Scientist: The target is the uncharacterized protein MJ0579 from Methanocaldococcus jannaschii: MSEMMIVAVTGGKGGTGKSTLSANLFFYFIENYKTALIDCDVETPNLPYLTGCEDLFLAREVFIEVPNIEEGKTYNYNNVCKEGALLKVGDKLIFIEDLCSGCKACGINSNITFKKKSIGKIYEKKFDNGYLIVGKSNLGERKTAKIVTETKKYGLSKNCEINIVDTAAGTHCNVVRALINADKVLIVTEPTPFGVSDAKRIIKVVEKLNIPYKIVLNRYGISDLKIGYNFKIPYDKRIVECYCKGESFLKYNDLRNYIEEIANWIIWG

The starting nanobody, numbered sequentially like the target, is: QLQLVESGGGLVQAGGSMRLSCAASRNTENYLVGWHRQAPGKQRELVAKIGRGEISYADSVKGRFTISRDNTKNTVYLQMNSLKVEDTAVYYCAASNIRARDPYWGQGTQVTVSS

Backbone model:
Amino acid sequence: MSEMMIVAVTGGKGGTGKSTLSANLFFYFIENYKTALIDCDVETPNLPYLTGCEDLFLAREVFIEVPNIEEGKTYNYNNVCKEGALLKVGDKLIFIEDLCSGCKACGINSNITFKKKSIGKIYEKKFDNGYLIVGKSNLGERKTAKIVTETKKYGLSKNCEINIVDTAAGTHCNVVRALINADKVLIVTEPTPFGVSDAKRIIKVVEKLNIPYKIVLNRYGISDLKIGYNFKIPYDKRIVECYCKGESFLKYNDLRNYIEEIANWIIWG
Amino acid sequence: QLQLVESGGGLVQAGGSMRLSCAASRNTENYLVGWHRQAPGKQRELVAKIGRGEISYADSVKGRFTISRDNTKNTVYLQMNSLKVEDTAVYYCAASNIRARDPYWGQGTQVTVSS
């Protein structure tokens, strides 16, 4: 039976610190291991930029089903939509598509049929020894949890040895969906009061999920604020320069050592 | 499952050499194999690792220790030269099939370097 390592990388606001770690871990691992980097920050994915990717292949479109309301057709609908998206007034049916959740309750015991609505897309970039998988919600889409689930599922279908799941920031349901079934979690934080507050909230979620985790203090040395951490990434202009170029910082041996320490925990515990 | 047995540890004078062996119950060519050590009161640390296409060492042992693999004997070796008192530790062999979630660990072998 084939098994795989799933590492989630999460944190508070300032996703570039979280995603920077994810990208550098990806480039570290693909040197010797088939690795997937899965961008599950579907509203604002930034891993394409951080990995220097200009073109991505459209691999999947993500759909929900919504009522297909035809002009002039009579419906036996009984106003069961809890979102208020579909309302029968006399013989007329008023459908507000942007309010629809795709639950299909309106089709039960009615003559309503359904059509597909695109809510997002899944993109792919192949590397010599790995993949970048990116979920991207359509503009204005409110219900993005399915996109996170489908993006993660698609990335895992590549059967890579190591799978790095980059989550959205915070503790909302999209973050939880990205964390589910992870083998290990890296929680990225900063030495600021904002960073401390965000870390406490996400730690509580990860502990409730009973997933082993380590805390990565990003921008180490920017302040004297003391925060408990297991790993550190320094505040270093070379990291900023590599970020602006869409490149990893692994070419600098001292910076590479910070990534290797984290990678060793992923492998060895 | 994969079983690992370390051997070759013991007492050695500072400046001396010693070779540790990690015998595996089956071929490990597809595993990342690492030597770790734990000194009294210290955390376990990775000393050397060998995988497909990569060998690396901790800075503290670079140039003195050499990891190698003999697939015909299902054995990974750690050659330790120019030993120092601070190399005194229990040395553990560990193997990870990266597709598996948990690494396999040996029982450890004591290395003591006397001044």

All structures and binding effects here are model predictions, so experiments might show something different.

What happens when the nanobody takes glutamate 54 to lysine in CDR2 and arginine 101 to serine in CDR3?

Colleague: Predicted affinity decreases, so the starting design remains our reference. There, Glu54 hydrogen-bonds to the target's Asn32, and Arg101 rests against the target's Asp183. The candidate cannot be placed reliably on the target. Disturbing either contact could matter, but the two effects can't be separated.

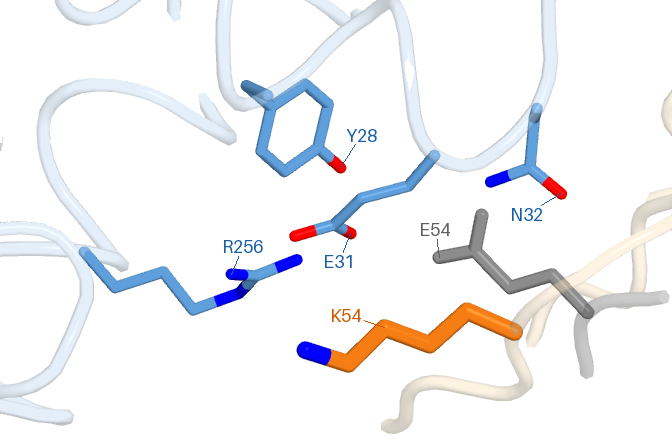
Glutamate 54 to lysine, with the old side chain gray, the new one orange, and target residues Tyr28, Glu31, Asn32 and Arg256 blue. Here and below, any dashes link polar atoms that lie close in one sampled model; only those that persist from model to model count as bonds in the text.

Scientist: What about glycine 53 to asparagine in CDR2, with alanine 100 to glycine in CDR3?

Colleague: That candidate scores above the reference and replaces it. Position 53 only grazes the target's Asn32 before and after, while position 100 trades a faint contact with target Glu3 for one with Met5. The binder's Arg99 also comes away from target Ser2. These small shifts don't explain the gain, and neither mutation can take the credit alone.

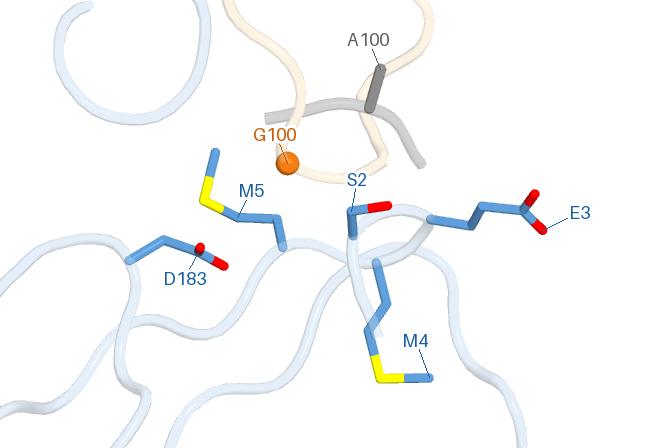
Alanine 100 to glycine, with target residues Ser2, Glu3, Met4, Met5 and Asp183.

Scientist: Keeping those, how does serine 96 to arginine in CDR3 fare?

Colleague: It is predicted to be beneficial and is carried forward. Ser96 lies against the target's Trp268. Arg96 keeps that contact, reaches neighboring Ile267 and hydrogen-bonds to its backbone. The long side chain and its polar tip plausibly suit this helix end, despite the like charge of target Lys184 nearby.

Elsewhere, the binder's Arg99 exchanges backbone pairing with target Met4 for hydrogen bonds to Asn159. Binder Lys49 loses its salt bridge to target Glu260, and binder Ile98 leaves target Ile267, so the gain may reflect a wider adjustment.

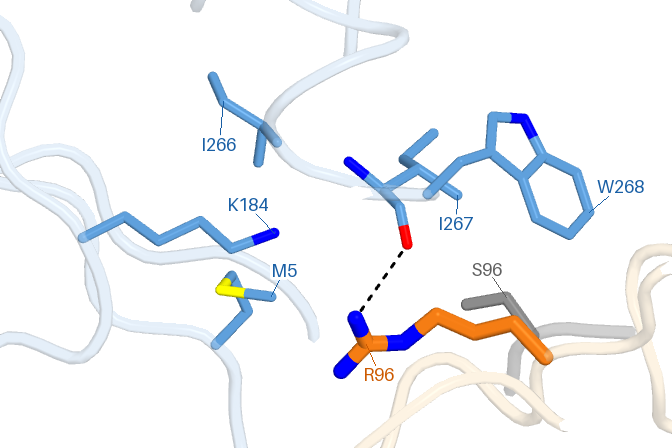
Serine 96 to arginine, with target residues including Lys184, Ile267 and Trp268.

Scientist: And glutamate 54 to leucine in CDR2?

Colleague: That brings a large predicted loss. In the reference, Glu54 sits against the target's Asn32 and hydrogen-bonds to its Tyr33. Leucine's side chain cannot make that bond, which may be the problem, although there is no dependable model of its contacts. Glutamate stays.

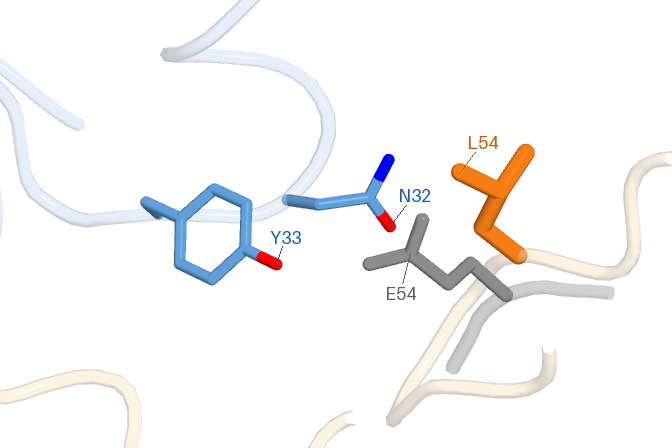
Glutamate 54 to leucine, beside the target's Asn32 and Tyr33.

Scientist: Suppose CDR3 takes alanine 94 to serine together with arginine 96 to isoleucine?

Colleague: The candidate is expected to be a much weaker binder, and is dropped. Ala94 and Arg96 both contact the target's Trp268 in the reference. Serine adds polarity beside that ring, and isoleucine cannot reproduce arginine's hydrogen bond to the target backbone. Either could hurt, but the new binding arrangement is uncertain.

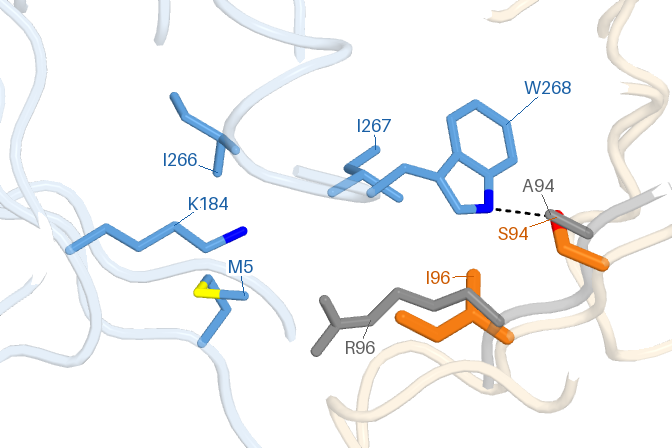
Arginine 96 to isoleucine and alanine 94 to serine, with target residues including Ile267 and Trp268.

Scientist: What does arginine 52 to aspartate do in CDR2?

Colleague: It scores below the reference, so arginine is retained. Neither residue holds a steady contact with the target in this comparison, so direct contacts don't explain the result. One possibility is that a negative charge is unwelcome near the target's Glu161.

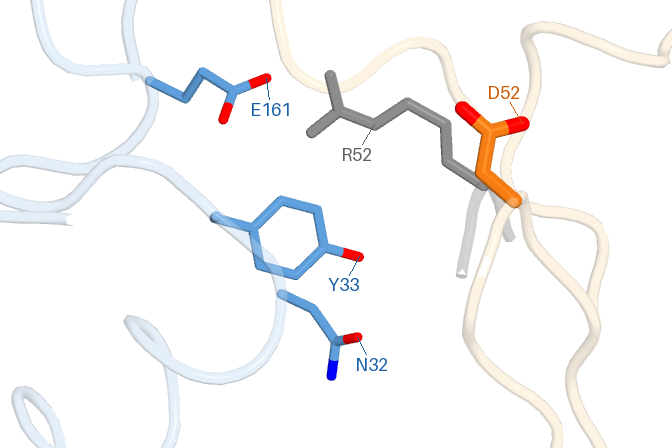
Arginine 52 to aspartate, with the target's Asn32, Tyr33 and Glu161.

Scientist: How about glutamate 54 to isoleucine in CDR2, plus arginine 101 to histidine in CDR3?

Colleague: Predicted affinity decreases sharply, and neither is kept. His101 packs against the target's Glu3 and hydrogen-bonds to it, whereas arginine only brushes it. Ile54 still meets target Asn32 but lacks the hydrogen bond to Tyr33, and the binder's Leu32 loses contact with target Ile267. Gaining a hydrogen bond in one place does not ensure a better interface overall.

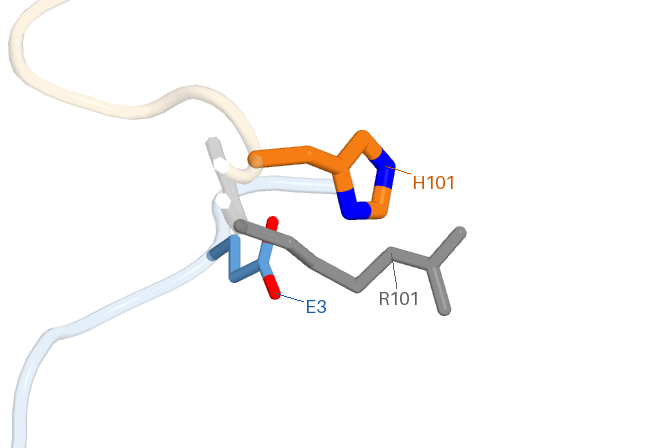
Arginine 101 to histidine, beside the target's Glu3.

Scientist: And glutamate 54 to isoleucine by itself?

Colleague: It also scores far below the reference, which stands. No trustworthy placement emerges, but the loss evidently doesn't require His101. Leucine and isoleucine both remove Glu54's capacity to hydrogen-bond to target Tyr33, and lysine features in the earlier losing pair. That suggests a preference for glutamate's charge or its ability to accept a hydrogen bond.

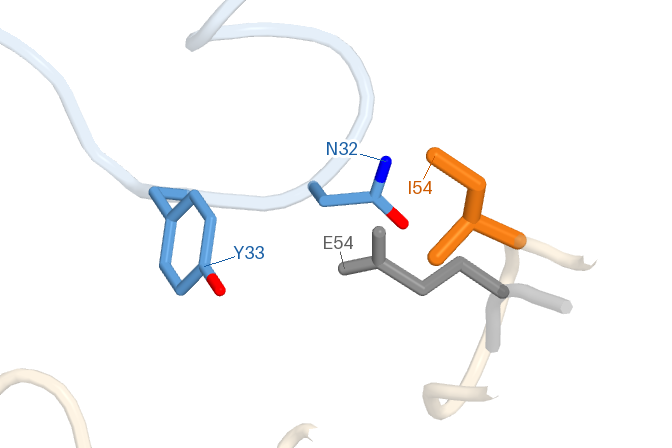
Glutamate 54 to isoleucine, beside the target's Asn32 and Tyr33.

Scientist: What comes of alanine 94 to phenylalanine with arginine 96 to glutamate in CDR3?

Colleague: The pair is predicted to be strongly deleterious and is set aside. The model cannot settle on a bound arrangement, so any explanation is tentative. Phenylalanine may crowd the target's Trp268 where alanine fits. Glutamate gives up arginine's bond to the backbone of target Ile267, and any attraction to target Lys184 apparently fails to rescue the pair.

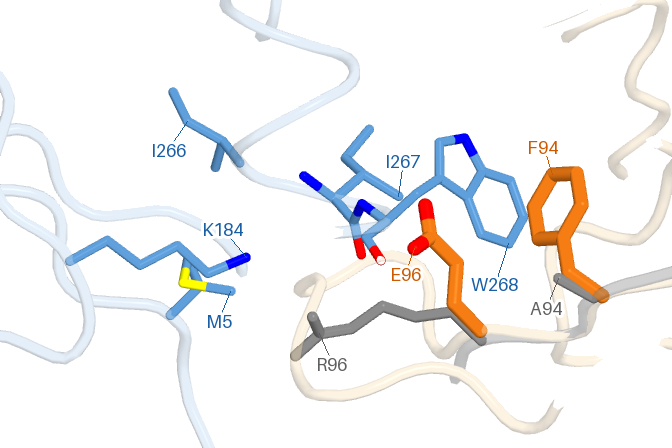
Arginine 96 to glutamate and alanine 94 to phenylalanine, laid onto the reference pose, with target residues including Lys184, Ile267 and Trp268.

Scientist: And glutamate 54 to leucine in CDR2, combined with isoleucine 98 to histidine in CDR3?

Colleague: That is expected to be a far weaker binder, so the reference holds. Ile98 nestles against the target's Tyr33, Glu161 and Ile162, where a more polar histidine might fit poorly. But the candidate's contacts are uncertain, and Leu54 alone already brings a large predicted loss, so histidine's share is unknown.

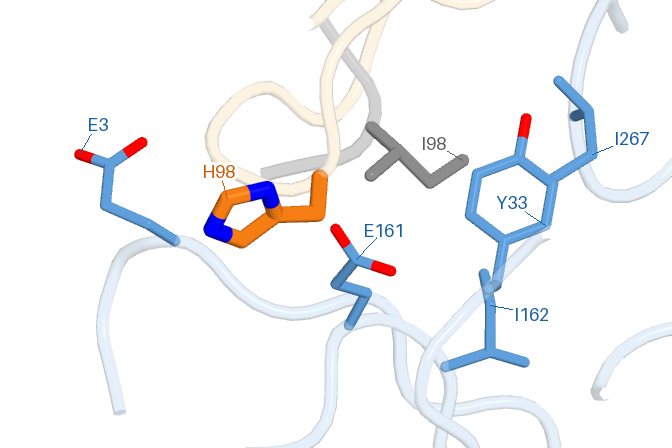
Isoleucine 98 to histidine, with target residues including Tyr33, Glu161 and Ile162.

Scientist: What is the effect of lysine 49 to threonine in CDR2?

Colleague: A large predicted loss, so lysine remains. In this reference Lys49 only skims the target's Tyr28 and Asn264, and threonine makes marginal contact with its Trp268. Binder Leu32 separates from target Ile267, while binder Arg101 gains a salt bridge to target Asp183. Those changes hardly account for so large a drop, though lysine's reach and positive charge near target Glu260 may matter.

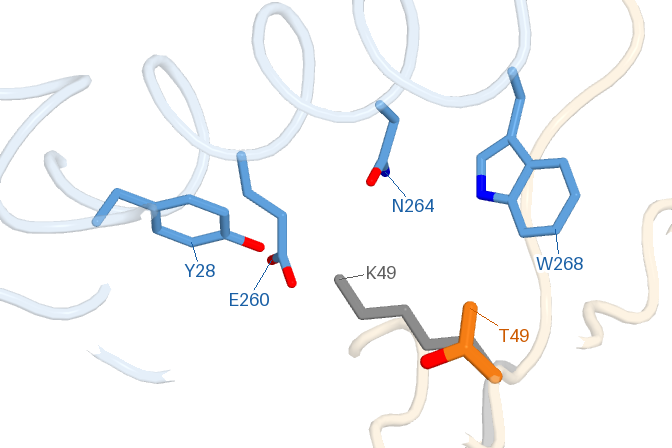
Lysine 49 to threonine, with the target's Tyr28, Glu260, Asn264 and Trp268.

Scientist: How does alanine 95 to leucine in CDR3 do?

Colleague: Predicted affinity increases, and this becomes the reference. Both side chains only graze the target's Trp268, so the effect is probably indirect. Binder Lys49 regains its salt bridge to target Glu260 and its hydrogen bond to Asn264, and binder Leu32 moves from target Ile267 to Tyr33. Meanwhile, binder Glu54 leaves target Asn32, and binder Asp59 loses a hydrogen bond to target Asn257. The bulkier leucine may change how the nanobody sits.

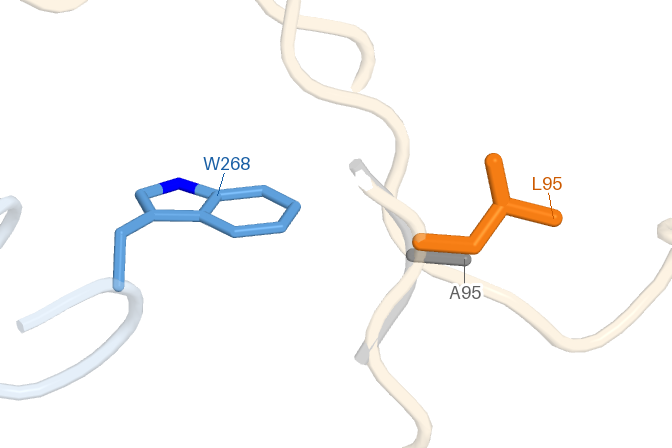
Alanine 95 to leucine, beside the target's Trp268.

Scientist: What about asparagine 53 to arginine in CDR2, with isoleucine 98 to leucine in CDR3?

Colleague: The candidate scores below the reference and is dropped. Asn53 now hydrogen-bonds to the target's Asn32, whereas arginine merely brushes that residue and Glu31. Leu98 keeps isoleucine's target partners, Tyr33, Glu161 and Ile162. The missing bond is a plausible cause, but leucine's different shape could contribute.

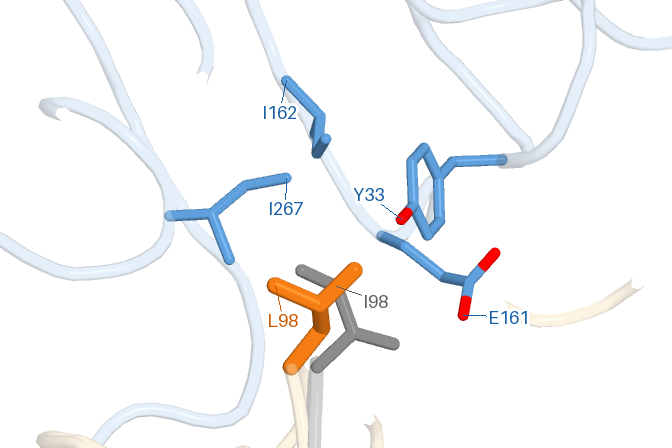
Isoleucine 98 to leucine, with the target's Tyr33, Glu161, Ile162 and Ile267.

Scientist: And arginine 52 to asparagine in CDR2?

Colleague: It is predicted to be deleterious, so arginine stays. In this reference, Arg52 lies against the target's Asn32 and Tyr33, hydrogen-bonds to the Asn32 backbone and forms a salt bridge with target Glu161. Asparagine keeps only the backbone bond, and binder Asn53 loses its own bond to target Asn32. Together with the aspartate result, this suggests that length and positive charge are useful here.

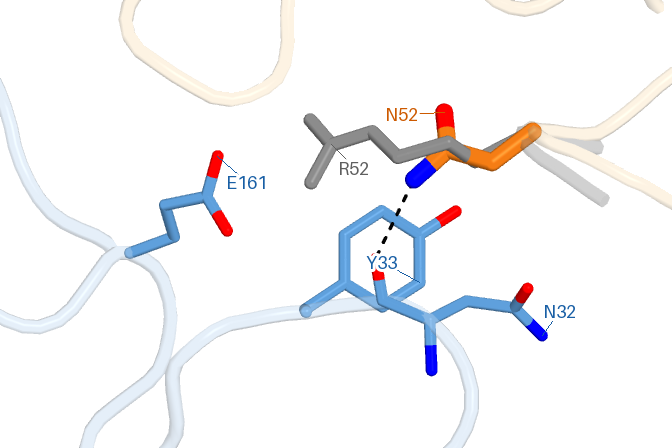
Arginine 52 to asparagine, with the target's Asn32, Tyr33 and Glu161.

Scientist: Which design is best overall?

Colleague: The one combining glycine 53 to asparagine, alanine 95 to leucine, serine 96 to arginine and alanine 100 to glycine. It scores far above the start, with a confidently predicted interface: QLQLVESGGGLVQAGGSMRLSCAASRNTENYLVGWHRQAPGKQRELVAKIGRNEISYADSVKGRFTISRDNTKNTVYLQMNSLKVEDTAVYYCALRNIRGRDPYWGQGTQVTVSS

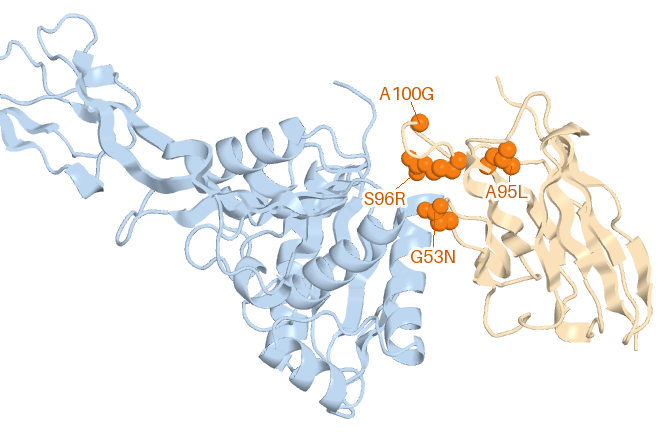
The final complex, with the target pale blue, the binder pale orange and the side chains that differ from the start as orange spheres.

Scientist: So what does this target want from a binder?

Colleague: The predictions favor surrounding its Trp268 with the binder's Leu32, His36, Leu46, Ala94, Arg96 and Pro103. Arginine at 96 also reaches the backbone of target Ile267, leucine at 95 seems to help indirectly, and nonpolar Ile98 covers target Tyr33 and Ile162.

In CDR2, they favor long, positive side chains at 49 and 52, facing target Glu260 and Glu161, and perhaps a hydrogen-bonding residue at 53. Glutamate is preferred at 54, though the reason is uncertain: in the final model it lacks its bond to target Tyr33 and sits near the like-charged Glu260.

They argue against shortening 49 or 52, putting leucine or isoleucine at 54, or replacing Ala94 and Arg96 together.